Designing a minibinder against a DUF2132 domain-containing protein

The target, a DUF2132 domain-containing protein from Pseudomonadota: MNQTSKDPLHGKKLADILDELLDYYGGFDGLSREVDIRCFCIDPSVKSSLKFLRTTPWAREKVESLYLYVLRQKAKAAKQAALESENE

The starting binder, a 91-residue minibinder: DVDELARSSFKMFLLTMQKLKEAMKKFRKEGISEEEKEELKDEIFALIAMALSYIDFLKENAKNPKQRRYLEIAEDYVEEIEEAFEEVASN

In silico complex, binder last:
Amino acid sequence: MNQTSKDPLHGKKLADILDELLDYYGGFDGLSREVDIRCFCIDPSVKSSLKFLRTTPWAREKVESLYLYVLRQKAKAAKQAALESENE
Amino acid sequence: DVDELARSSFKMFLLTMQKLKEAMKKFRKEGISEEEKEELKDEIFALIAMALSYIDFLKENAKNPKQRRYLEIAEDYVEEIEEAFEEVASN
């Protein structure tokens, strides 16, 4: 696996990752469609989700991978918006 | 290692089911406060969600059809618990 010095999530708190994903996907309803974790479907809460993710490495990896995808999408959107502004 | 994650997830599933059974027994006891009932409701739903999440992972990594069928039976069992508890908890 990658070394910590090359980890793009170094220093990033799991709670912040979850909050950003919830904001991006419009809550647990949207998030649950993107990743198969029943904690996002059944009476979901930030508290219960963090408890599960902190104790379940494979689930944490799914969430972190989705977050990296979201960061890439935000970067693409920002680049596209900048290009459209220049062409006006 | 997928095999190690599968063994860990199975152990966590069994512990989760044990905690679920214990929490449901507490919920059914007479004399518990309404505050205690609400805390147990939250705990029970969280344990159900965790159990199903472990089952989903284990099914995805099942080595053979017999293991998968066993996990499908376990999933049906937990879903039946969820449905029964939703009825009781709504009253």

The target's site comprises R38, C39, S48, K51, F52, T55, P57, W58 and K62 in helices, and D36, I37, I42, D43 and T56 in loops. All structures and binding effects here are model predictions, not experimental findings. Every change is made to the best binder so far, initially the starting one, which has no reliable predicted placement on the target.

What does F to I at position 57, in the binder's second helix, do? With no known contacts to lose, the design still scores below the start, and the change is dropped. Neither is placed reliably, so contacts cannot say why.

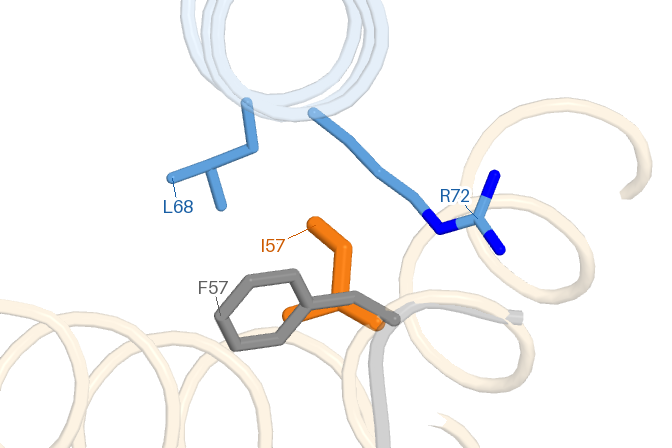
F to I at position 57, with the old binder laid onto the new pose near target L68 and R72; the old side chain is gray, the new orange and target residues blue. Dashes in these pictures mark polar contacts in a single prediction; a bond that most other predictions lack is treated as absent in the text.

How about Q to E at position 67, in the third helix, also without known contacts? The design scores level with the start, which stays. Its placement remains uncertain.

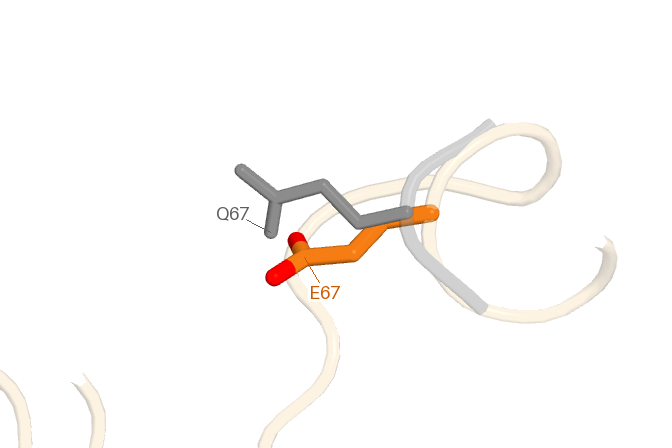
Q to E at position 67, with no target residue close enough to draw.

What follows from A to F at position 46, in the second helix, where the alanine has no established partner? The design outperforms the start in silico and becomes the best design so far. It now docks convincingly, with F46 against target S48, K51 and F52. The large ring probably supplies a hydrophobic anchor that a methyl group cannot.

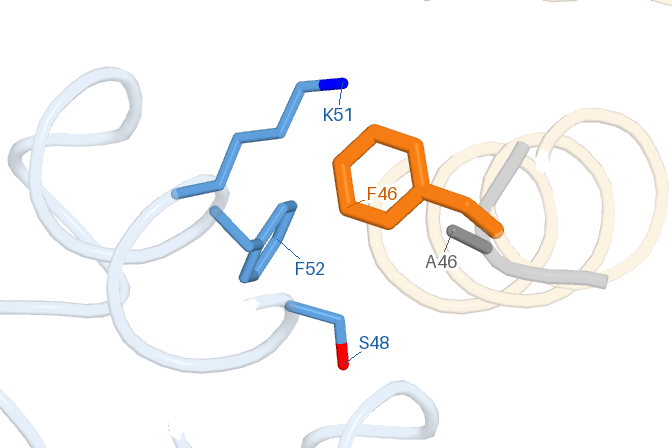
A to F at position 46, with target S48, K51 and F52.

In the first helix, L5 rests against target W58. What does L to D at position 5 bring? The change is predicted to be advantageous and is kept. D5 still touches W58, though near the like charge of target E61. Binder D56 gains packing on target R38, while binder Y54 leaves W58. The local chemistry does not explain the gain; a shifted pose might.

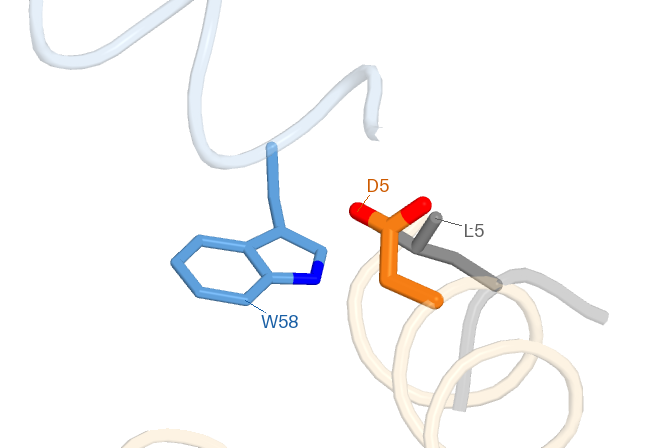
L to D at position 5, with target W58.

Binder A49 touches target C39 and I42, and binder M50 touches target F52. What about A to W at position 49 with M to W at position 50? The design scores far below the best so far and is discarded. Reliable docking is lost, probably because one or both tryptophans crowd the interface.

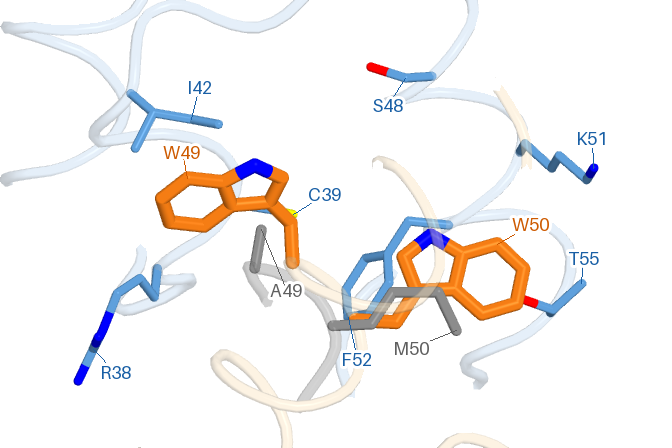
A to W at position 49 and M to W at position 50, with target residues including C39, I42 and F52.

How do F to L at position 45, A to T at position 49 and D to K at position 56 fare together? The old residues meet target D43, target C39 and I42, and target R38, respectively, the last through a salt bridge. The set is predicted to be severely damaging and is dropped. No dependable pose remains. Lysine could repel R38 and threonine could crowd its neighbours, but no change is isolated.

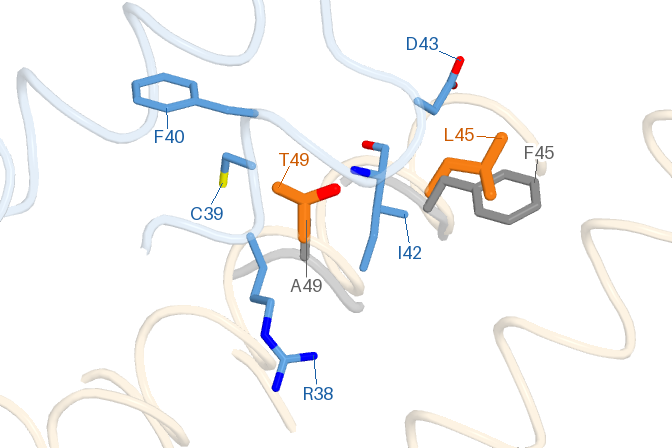
A to T at position 49 and F to L at position 45, laid onto the earlier pose, with target R38, C39, F40, I42 and D43.

Binder L52 lies against target R38, while binder E60 and E79 form salt bridges with target K62 and R38, respectively. What comes of L to M at position 52, E to K at position 60 and E to Q at position 79? The design underperforms in silico and is set aside. M52 still touches R38, but Q79 has no lasting contact. K60 pairs with target D36 yet sits near the positive K62. The new salt bridge may not repay those lost.

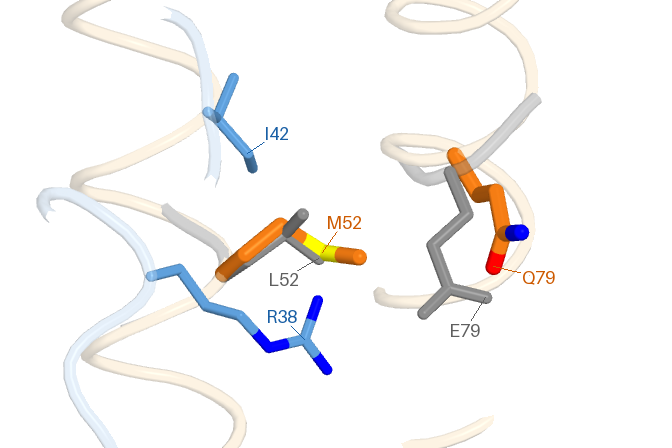
L to M at position 52 and E to Q at position 79, with target R38 and I42.

Binder D42, in the second helix, sits near the like charge of target D43. What does D to H at position 42 do? The design scores above the best so far and replaces it. H42 hydrogen-bonds to D43, likely turning repulsion into attraction. Binder F46 also reaches target C39, and binder A49 reaches target R38, although binder D56 loses its packing there.

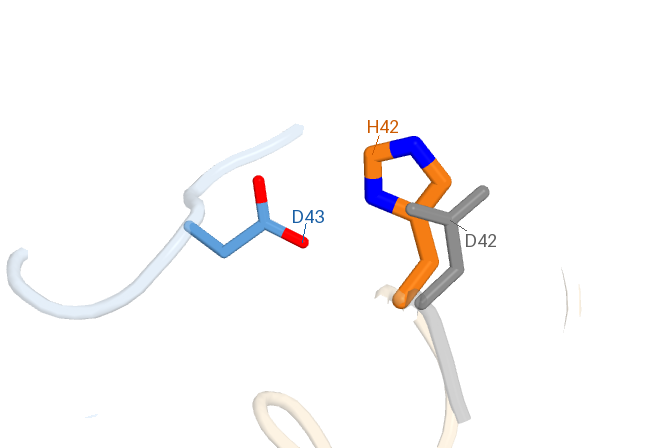
D to H at position 42, with target D43.

Neither binder S8, in the first helix, nor E34, in the second, holds a steady target contact. What about S to H at position 8 with E to K at position 34? The pair underperforms badly in silico and is dropped. The binder no longer docks reliably, which the old contacts do not explain.

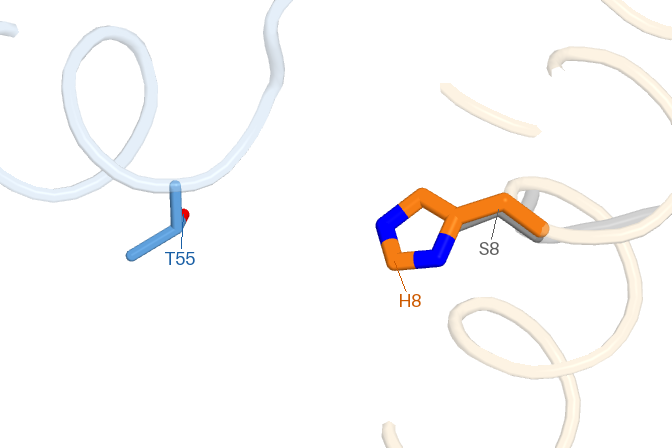
S to H at position 8, laid onto the earlier pose, with target T55.

Binder F45 lies against target I42 and D43. What is the effect of F to Y at position 45? It is predicted to be tolerated, without gain, and is not kept. Y45 has the same partners, suggesting that the added hydroxyl matters little. Binder E60 now approaches the like charge of target D36.

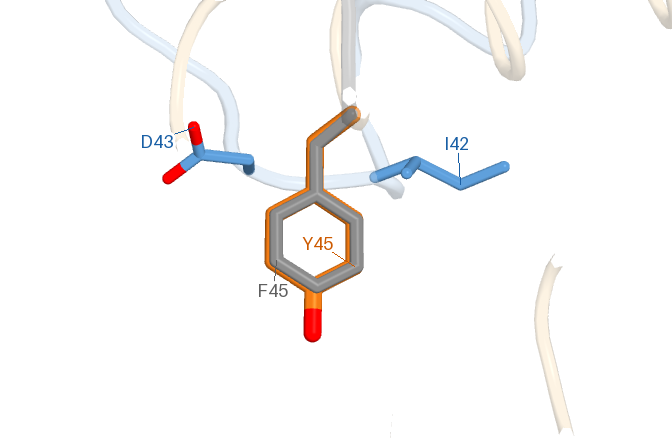
F to Y at position 45, with target I42 and D43.

Binder K19, in the first helix, has no steady partner, and E82, in the third, only grazes target I42. How do K to D at position 19 and E to Y at position 82 fare? The design outperforms the best so far in silico, and both changes carry forward. D19 has no steady partner either, while Y82 settles against I42. A ring plausibly suits isoleucine better than a carboxylate does, though the changes are not tested separately.

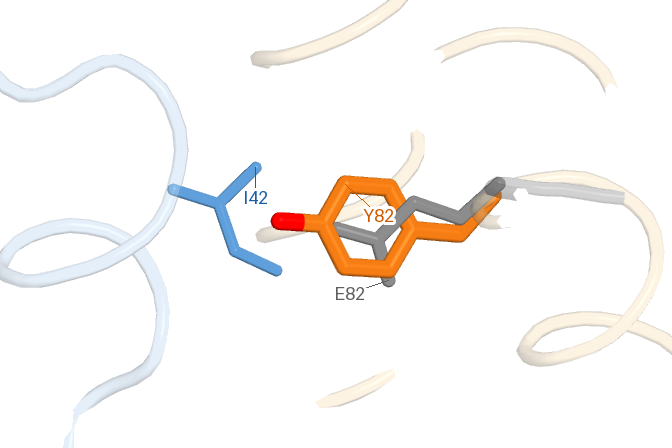
E to Y at position 82, with target I42.

What happens with F to N at position 46, L to F at position 52 and F to Y at position 57? Binder F46 touches target C39, S48, K51 and F52; L52 touches target R38; and F57 touches target W58. The design scores below the best so far, which stays. N46 retains only S48, whereas the ring at 52 adds target I42 and Y57 keeps W58. Losing the anchor at 46 is the likeliest cause, though unproven.

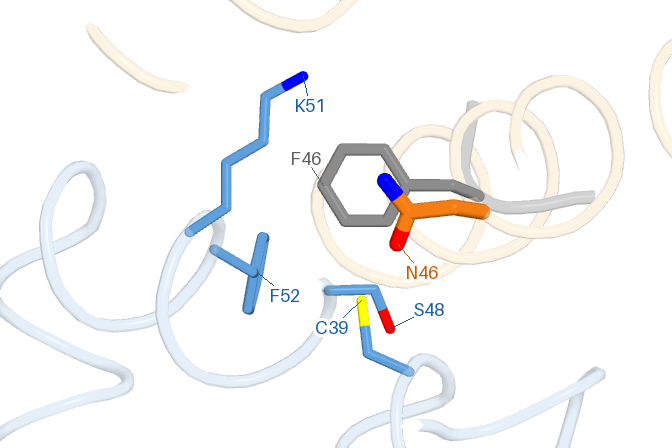
F to N at position 46, with target C39, S48, K51 and F52.

Binder L52 leans on target R38, and binder E75, in the third helix, forms a salt bridge with it. What about L to Q at position 52 with E to S at position 75? The pair is predicted to be damaging and is dropped. Q52 keeps the packing and adds a hydrogen bond to R38, but S75 has no lasting contact. The lost charge pair may outweigh the new bond.

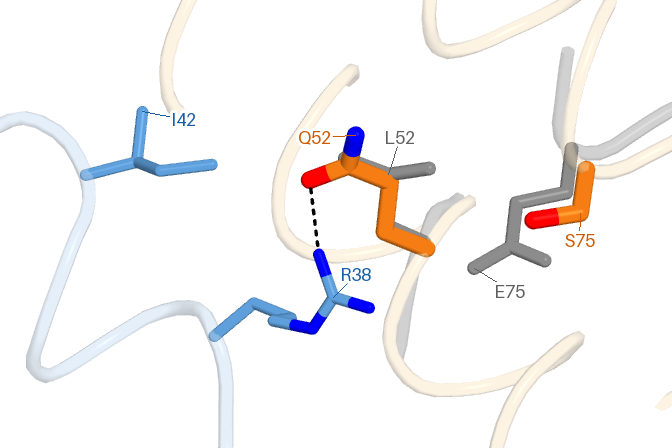
L to Q at position 52 and E to S at position 75, with target R38 and I42.

How do F to L at position 10, F to Y at position 45 and M to A at position 50 combine? Binder F10 has no steady partner, F45 touches target I42 and D43, and M50 touches target F52. The design scores above the best so far, and all three changes are kept. Each position's partners are unchanged, so contacts do not explain the gain. Since Y45 alone was neutral earlier, the smaller side chain at 10 or 50 may be responsible.

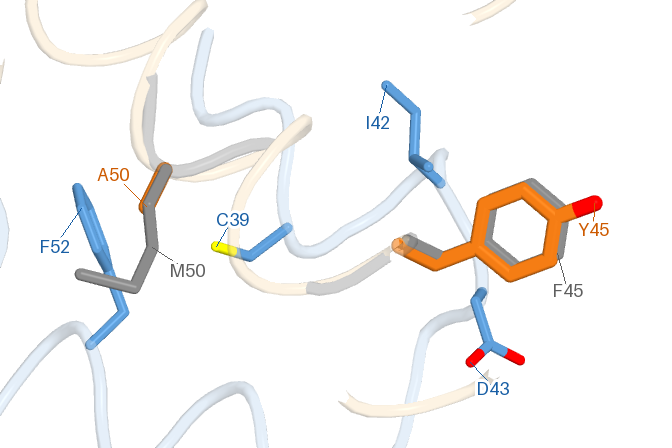
F to Y at position 45 and M to A at position 50, with target C39, I42, D43 and F52.

Binder F57 rests on target W58. What does F to L at position 57 do? The change is predicted to be highly damaging and is discarded. The binder loses its reliable placement. Leucine is hydrophobic too, so W58 seems to need an aromatic partner, consistent with tyrosine keeping the contact and isoleucine scoring lower.

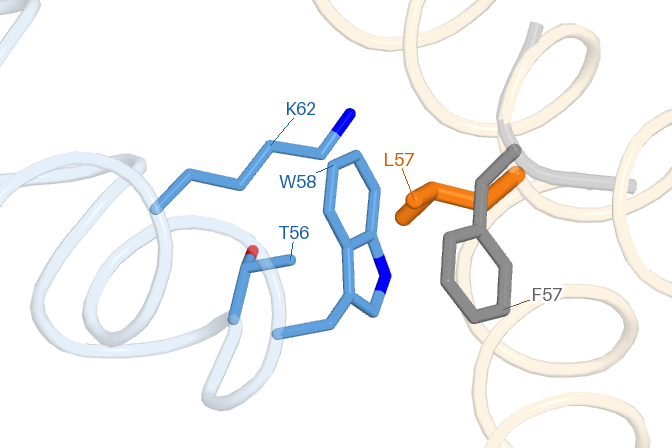
F to L at position 57, laid onto the earlier pose, with target T56, W58 and K62.

Binder Y54, in the second helix, lies against target F52. What about Y to F at position 54? The design scores about level with the best so far, which stays. The new ring keeps that contact, so the hydroxyl appears dispensable.

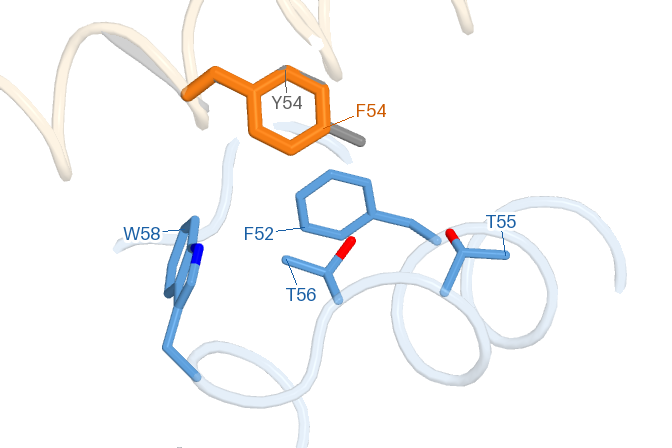
Y to F at position 54, with target F52, T55, T56 and W58.

Binder A50 also touches target F52. What comes of A to P at position 50? The design scores far below the best so far and is dropped. No trustworthy pose survives. Proline lacks a backbone amide hydrogen and probably distorts the second helix, which carries most of the interface.

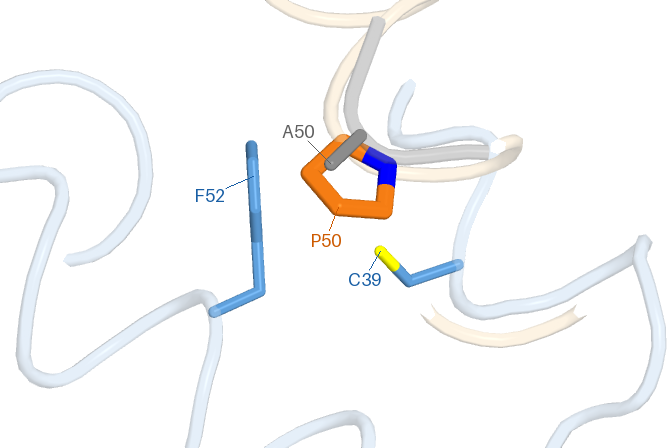
A to P at position 50, laid onto the earlier pose, with target C39 and F52.

The overall best design carries binder D5, L10, D19, H42, Y45, F46, A50 and Y82. It scores far above the start and has a confidently predicted interface.

Its sequence: DVDEDARSSLKMFLLTMQDLKEAMKKFRKEGISEEEKEELKHEIYFLIAAALSYIDFLKENAKNPKQRRYLEIAEDYVEEIYEAFEEVASN

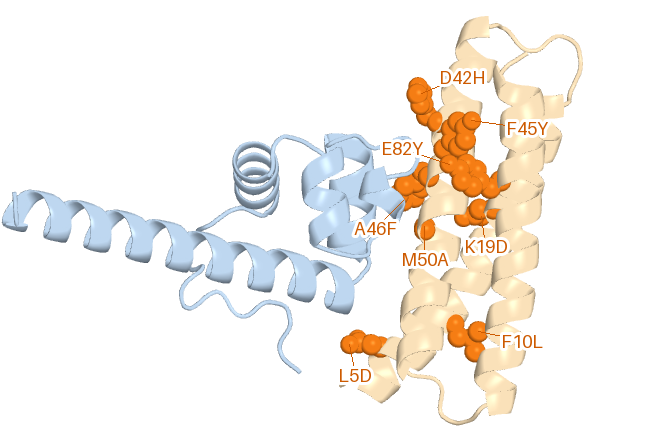
The whole final complex, with the target pale blue, the binder pale orange and side chains that differ from the start as orange spheres.

The predictions favor an intact second helix bearing aromatic side chains: binder F46 against target C39, S48, K51 and F52, binder F57 against target W58, and either F or Y at positions 45 and 54. With less certainty, they favor alanine at 49 and 50, leucine at 52 and Y82 against target I42. Around target R38 they favor acidic binder D56 and E75, while target D43 suits a hydrogen-bonding partner such as binder H42. In the best model, binder E60 also pairs with target K62, and binder S9 and S53 hydrogen-bond to target W58 and the R38 backbone, respectively. The predictions argue against an acid at 42, a nonaromatic residue at 57 and proline at 50. Combined changes also caution against bulk at 49 and 50, a small polar residue at 46, and removing the acids that meet target R38 and K62.